Nanobody mutants against a Methylacidiphilum kamchatkense PDZ domain-containing protein

The target was a PDZ domain-containing protein from Methylacidiphilum kamchatkense.

Target sequence: MTVTGDLQNVFGGLHVVDLDPTLRSRLSLSPKATGIYLVDVEGGYPAFDLLYPGDVIEEIRRPGSAPIKIHSVAEFLQLINQIPATESVAVFLQRGNNQMFVLLKP

Starting nanobody, numbered sequentially: EVQLVESGGGQVETGGSLRLSCQASGSLDNFFVAAWFRQRPGKEREFVATIDMLLDSTTYGSSVKGRFTISRDNAKSTVYLQMNSLKPEDTAVYYCYALQRTSSSWGQGTQVTVSS

In silico complex, binder last:
């Protein structure tokens, strides 16, 4: 179980866990699917009302950069700890069987 | 798409209890997650509780942990929120949320008012 606590960028307030084979199966994802699973999102942070419990975060896209696929919570934390507080970031996610981009703004 | 209908809201004194119900139009067997959110007067909407059918776990917002309990009854296709030790700051419209493979859904909300 991992929370982003009081992180001062667009990714503050998230509670995430790794995908494992059981979770991939229950979500009807490919055994090779990548991403991290969102357990909940605290109110009062930029991601609230944009990301929801049960979402699978698959990629992030920083301004001027190529998309970055997310393979684990550990990788995700390393990436987001480098993001400035003023930077908007697009997130590619799966919600049920629907995929979408969501723009997180400070 | 599943329909969600909340009920059980009302007026209660400080220290009292209420049980909210969220009845789904279909089986809960297809749910990935059910959750309760609330919006207090003059405040942003906030997370209250989840019951995660994929992780077989529950989580709670810090302001309600230890006082509220989320649960379900699959035979009745219903998700519950048991609210104990209610405080005036629990006054809000409470919303049910559900995620299934094909869609996500919100209920219409039910008002809870806690008087001092």
């Amino acid at each position: 179980m991992t929370v982003t606590g009081d992180l001062q960028n667009v990714f503050g307030g998230l509670h995430v866990v790794d995908l494992d084979p059981t979770l991939r199966s229950r979500l009807s994802l490919s055994p090779k699917a990548t991403g991290i699973y969102l357990v909940d999102v605290e109110g009062g942070y930029p991601a609230f009302d944009l990301l929801y419990p049960g979402d699978v975060i698959e990629e992030i896209r920083r301004p001027g950069s190529a998309p970055i696929k997310i393979h684990s919570v550990a990788e995700f934390l390393q990436l987001i700890n480098q993001i400035p507080a003023t930077e908007s970031v697009a997130v590619f996610l799966q919600r049920g069987n629907n995929q979408m981009f969501v723009l997180l703004k400070p | 798409e599943v329909q969600l209908v909340e009920s059980g809201g009302g007026q209660v004194e400080t220290g009292g209890s209420l049980r909210l119900s969220c009845q789904a139009s279909g089986s809960l067997d297809n749910f990935f997650v059910a959750a309760w959110f609330r919006q207090r007067p003059g405040k942003e909407r906030e997370f209250v509780a989840t019951i995660d059918m994929l992780l077989d776990s529950t989580t709670y917002g810090s302001s309600v942990k230890g006082r509220f309990t989320i649960s379900r009854d699959n035979a009745k296709s219903t998700v519950y929120l048991q609210m104990n030790s209610l405080k005036p700051e629990d006054t809000a419209v409470y919303y049910c949320y559900a995620l299934q493979r094909t869609s996500s859904s919100w209920g219409q909300g039910t008002q809870v008012t806690v008087s001092s």

All structures and effects described here came from computational prediction, and no binding was measured.

The first mutant changed nanobody aspartate 56 to glutamate, in CDR2. The predicted effect was neutral. Asp56 formed a salt bridge with target Arg26, and the longer Glu56 kept it, suggesting that this pairing allowed some slack. The starting design remained the baseline.

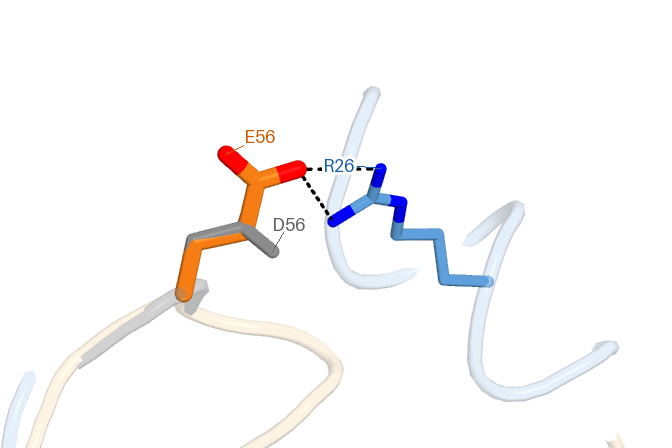
Aspartate 56 to glutamate beside target Arg26, with the old side chain gray, the new one orange and target residues blue. In every panel, a dashed line is a polar contact in that particular model; only those that persist from model to model count as bonds in the text.

Changing phenylalanine 31 to isoleucine, in CDR1, was predicted to impair binding severely. Phe31 had no steady contact with the target, yet the mutant could not be placed reliably. The contacts did not explain this, although an effect on loop shape was possible. The mutation was dropped.

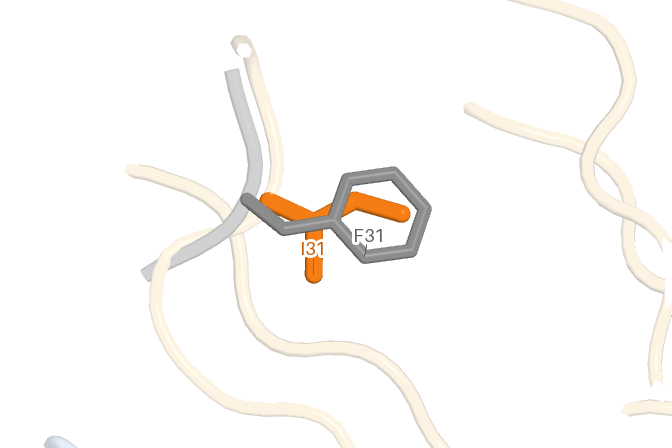
Phenylalanine 31 to isoleucine, overlaid on the earlier pose, with no target residue close enough to draw.

With tyrosine 97 to proline, in CDR3, the modelled interface deteriorated sharply. Tyr97 had rested against target Tyr52, and no dependable arrangement emerged without it. Proline removes both the aromatic ring and a backbone hydrogen-bond donor, so lost packing or a distorted backbone could have been responsible. Tyr97 stayed.

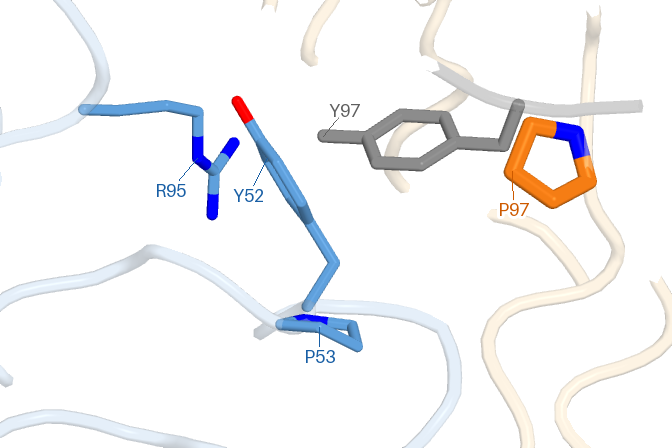
Tyrosine 97 to proline, near target Tyr52, Pro53 and Arg95.

The mutant carrying leucine 99 to threonine, also in CDR3, underperformed the baseline badly in silico. Leu99 had lain against target Gly54 and Arg95, whereas the mutant's placement was uncertain. Glycine leaves its backbone open to a neighbouring side chain, and the shorter, more polar threonine probably could not cover that surface. Leu99 was retained.

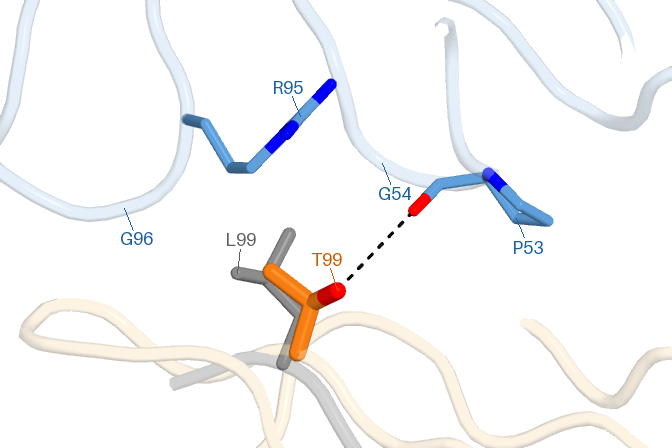
Leucine 99 to threonine, near target Pro53, Gly54, Arg95 and Gly96.

Methionine 53 to glutamate, in CDR2, was predicted to improve binding. Met53 only grazed target Arg26, while Glu53 hydrogen-bonded to it through its own backbone. Nanobody Leu55 also gained packing on target Val17, and framework Arg45 lost its salt bridge with target Asp49. Since the new bond did not use the acidic side chain, the gain may have come from a small shift in how the loop sat. This mutant became the baseline.

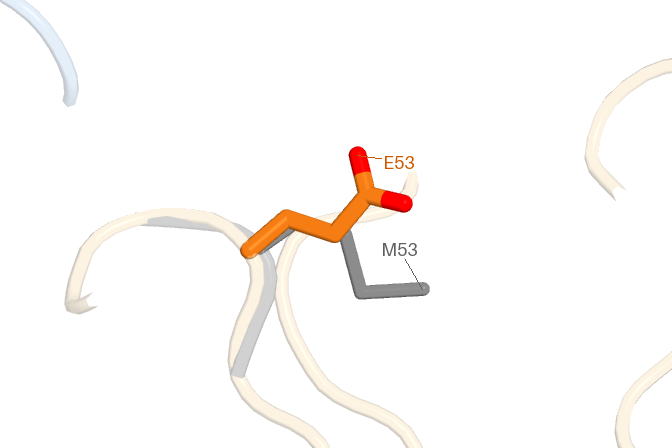
Methionine 53 to glutamate, with no target residue close enough to draw.

The next mutant combined phenylalanine 31 to isoleucine, phenylalanine 32 to tyrosine and glutamate 53 to phenylalanine. The modelled interface improved. In the baseline, CDR1 residue Phe32 merely brushed target Arg26; Tyr32 packed against target Leu27 and hydrogen-bonded to its backbone, as a ring bearing a hydroxyl can. Phe53 gave up the backbone bond to Arg26 and hardly touched it, nanobody Leu55 left target Val17, and Ile31 made no steady contact.

Tyr32 offered a plausible explanation, but no mutant isolated it. Ile31, so damaging alone in the starting design, was accommodated here, suggesting that its effect depended on its neighbours. All three mutations entered the baseline.

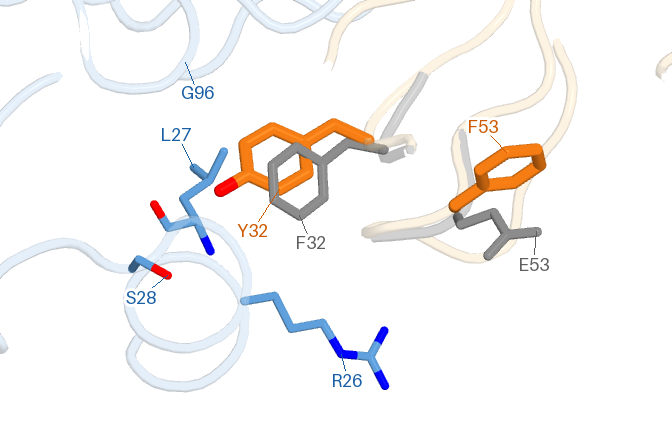
Phenylalanine 32 to tyrosine and glutamate 53 to phenylalanine, with target Arg26, Leu27, Ser28 and Gly96.

Tyrosine 32 to histidine, leucine 54 to glutamine and tyrosine 97 to valine were introduced together, and the predicted effect was strongly negative. The complex no longer took a well-defined form. Tyr32 had engaged target Leu27, Tyr97 had met target Tyr52, and Leu54 in CDR2 had nestled among target Leu23, Arg26, Leu27 and Tyr37. Shrinking the aromatics while making Leu54 polar probably weakened several anchors at once, though their shares could not be separated. None was kept.

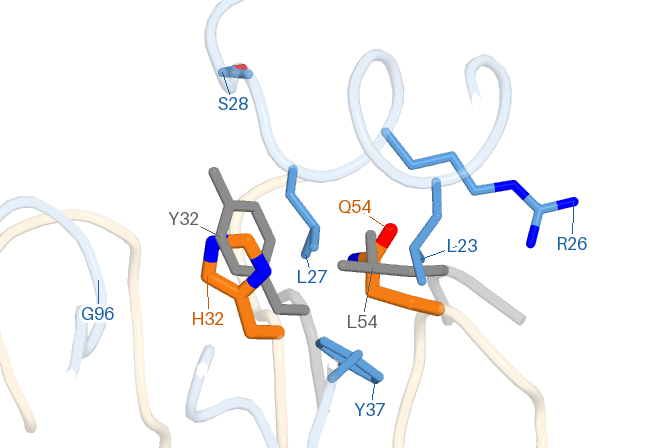
Leucine 54 to glutamine and tyrosine 32 to histidine, with target Leu23, Arg26, Leu27 and Tyr37 among the residues drawn.

Asparagine 30 to serine, in CDR1, performed about as well as the baseline in silico. Neither residue made lasting contact with the target, so exchanging one small polar side chain for another presumably mattered little. The baseline was unchanged.

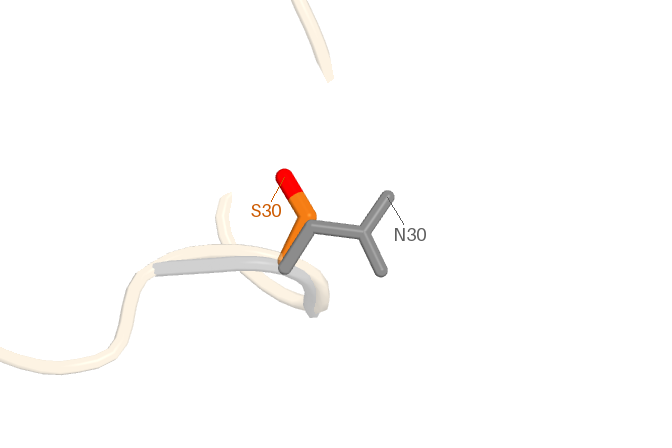
Asparagine 30 to serine, with no target residue close enough to draw.

Another mutant carried tyrosine 32 to arginine, valine 33 to glutamate and threonine 50 to asparagine. It was predicted to impair binding heavily. Val33 in CDR1 and Thr50 in CDR2 had both packed on target Pro53, and Tyr32 on target Leu27, but the mutant gave no trustworthy structure of the complex. Charged and more polar groups were probably poor partners for these nonpolar residues, although no single mutation could be blamed. The set was discarded.

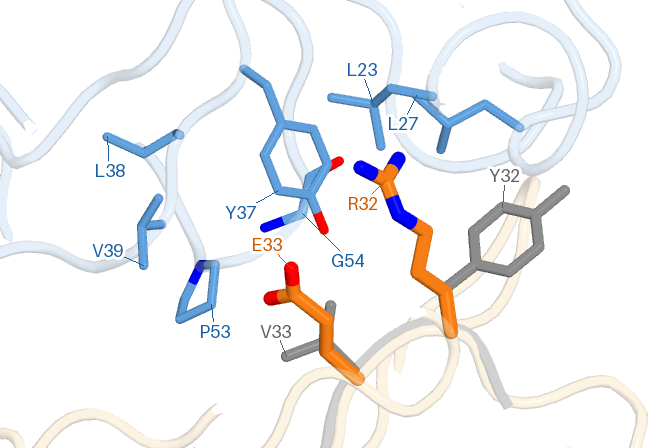
Tyrosine 32 to arginine and valine 33 to glutamate, overlaid on the earlier pose near target Leu27, Tyr37 and Pro53.

Aspartate 56 to tyrosine left the modelled interface about as good as before. The salt bridge with target Arg26 gave way to a hydrogen bond and packing against the same residue. Together with the glutamate result, this suggested that Arg26 accepted either an acid or a polar aromatic ring here. Asp56 remained in the baseline.

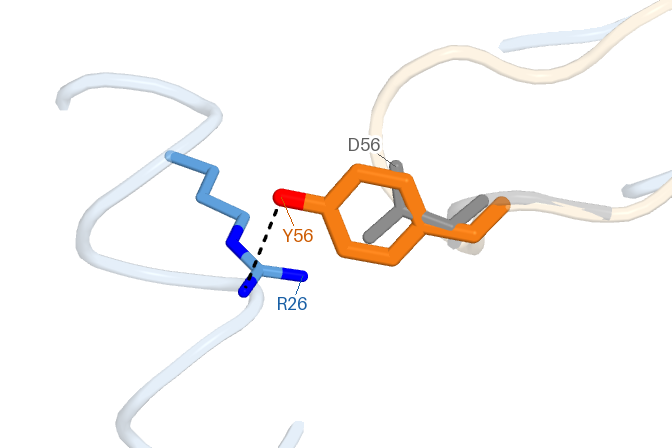
Aspartate 56 to tyrosine, beside target Arg26.

When the only mutation was valine 33 to histidine, the modelled interface deteriorated greatly. Val33 had sat against target Pro53, and the histidine mutant found no convincing position on the target. A larger, polar ring probably fitted poorly in a space suited to a compact hydrophobic group, a reading also consistent with the earlier mutant containing Glu33. Val33 was kept.

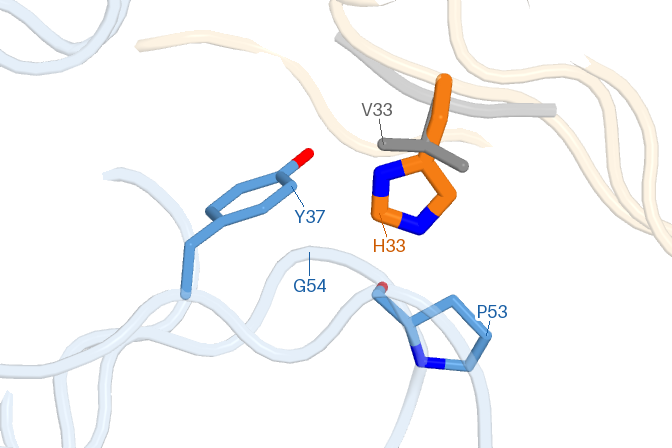
Valine 33 to histidine, near target Tyr37, Pro53 and Gly54.

For aspartate 52 to asparagine, in CDR2, the predicted effect was strongly negative. Asp52 both hydrogen-bonded to and packed against target Tyr37. Asn52 kept a hydrogen bond but lost the packing, and nanobody Leu54 lost its own packing on Tyr37. The two side chains are nearly the same size, so the carboxylate may have been needed to accept a stronger bond or to hold the loop in place. The mutation was not adopted.

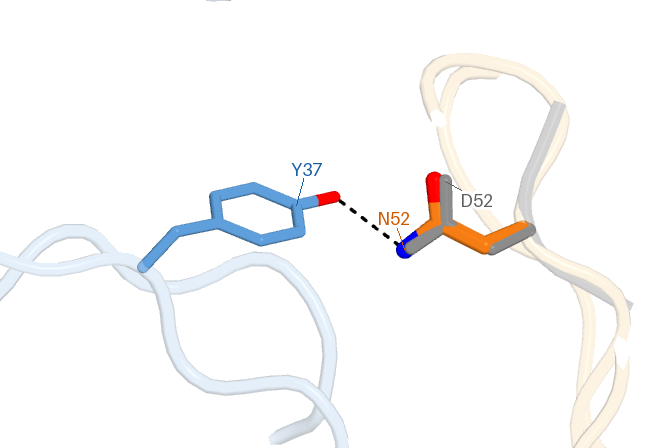
Aspartate 52 to asparagine, beside target Tyr37.

Leucine 99 to arginine underperformed by a wide margin in silico. The fit of Leu99 against target Gly54 and Arg95 was replaced by an unresolved binding mode. Repulsion from Arg95 may have contributed, but uncharged threonine had also fared badly, so the simpler inference was that the site favored leucine's size and nonpolar surface. The baseline stood.

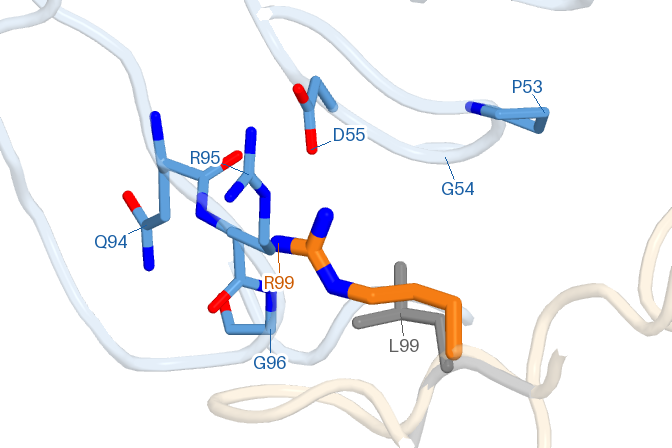
Leucine 99 to arginine, overlaid on the earlier pose near target Gly54, Asp55 and Arg95.

Changing leucine 54 to serine was predicted to impair binding drastically. Leu54 had packed among target Leu23, Arg26, Leu27 and Tyr37, with a backbone hydrogen bond to Arg26, and the mutant could not be positioned with any certainty. Serine still has that backbone, which pointed to lost hydrophobic packing as the likely cause, in line with the mutant containing Gln54. Leu54 stayed.

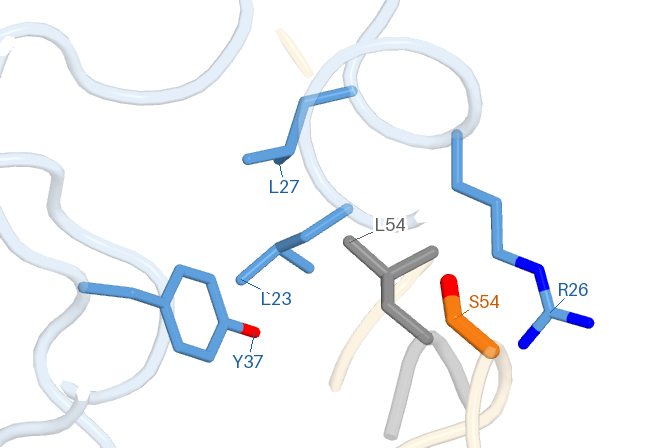
Leucine 54 to serine, overlaid on the earlier pose with target Leu23, Arg26, Leu27 and Tyr37.

The mutant with alanine 34 to valine, in CDR1, outperformed the baseline in silico. Neither side chain touched the target steadily, so the contacts gave no explanation. Valine may have filled space within the nanobody and steadied neighbouring Tyr32 and Val33. This became the new baseline.

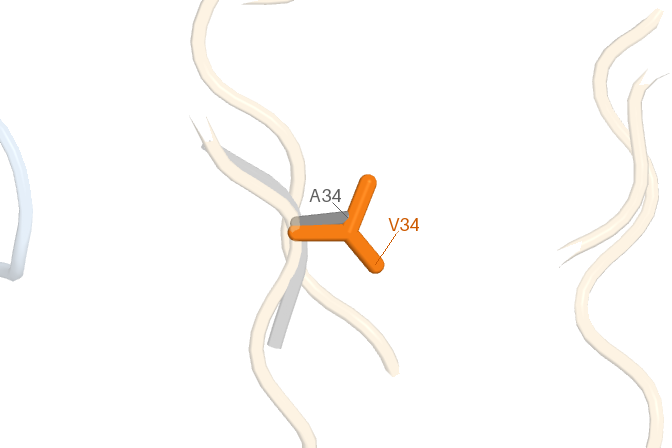
Alanine 34 to valine, with no target residue close enough to draw.

Arginine 101 to leucine, in CDR3, had a negative predicted effect. Both residues packed on target Asn97 and made a backbone-to-backbone hydrogen bond with it, so the contacts did not account for the decline. A long, charged side chain may simply have suited this polar target loop better. Arg101 was retained.

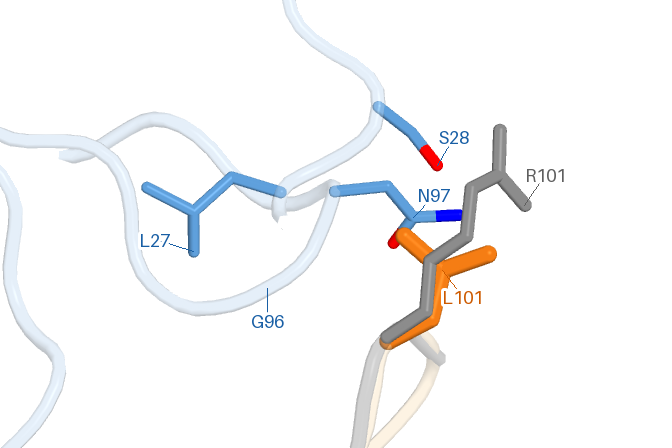
Arginine 101 to leucine, near target Leu27, Ser28, Gly96 and Asn97.

The best design overall carried phenylalanine 31 to isoleucine, phenylalanine 32 to tyrosine, methionine 53 to phenylalanine (by way of glutamate) and alanine 34 to valine. It far outperformed the starting nanobody in silico, and its interface was predicted with confidence.

Final nanobody: EVQLVESGGGQVETGGSLRLSCQASGSLDNIYVVAWFRQRPGKEREFVATIDFLLDSTTYGSSVKGRFTISRDNAKSTVYLQMNSLKPEDTAVYYCYALQRTSSSWGQGTQVTVSS

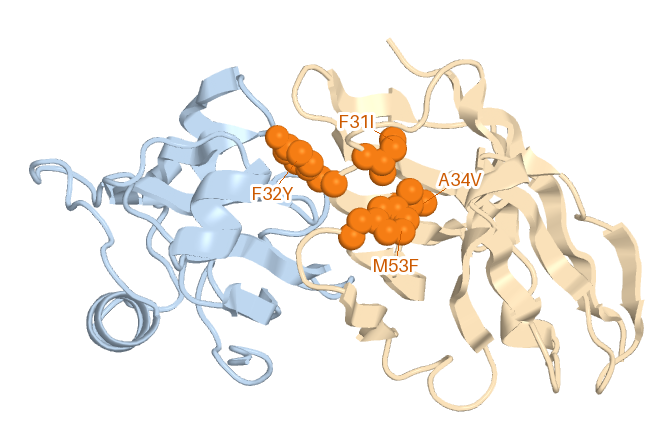
The final complex, with the target pale blue, the nanobody pale orange and side chains that differ from the start as orange spheres.

Overall, the predictions favored hydrophobic packing supported by well-placed hydrogen bonds. Around target Leu23, Arg26, Leu27 and Tyr37, they favored a leucine at nanobody position 54 and an aspartate rather than an amide at 52. Target Pro53 was best served by compact Val33, Gly54 and Arg95 by Leu99, and Tyr52 by Tyr97. Tyr32 on target Leu27 and Val34 away from the contact surface belonged to improved designs, though only Val34 was tested alone. Nanobody Phe37, Arg45, Phe47, Leu55, Thr59 and Trp106 also touched the target but were never varied.

The predictions left room for aspartate, glutamate or tyrosine at nanobody position 56, facing target Arg26, and for serine at 30. They disfavored polar or charged replacements at 33, 54 and 99, proline at 97, leucine in place of Arg101, and isoleucine at 31 as a lone change to the starting design.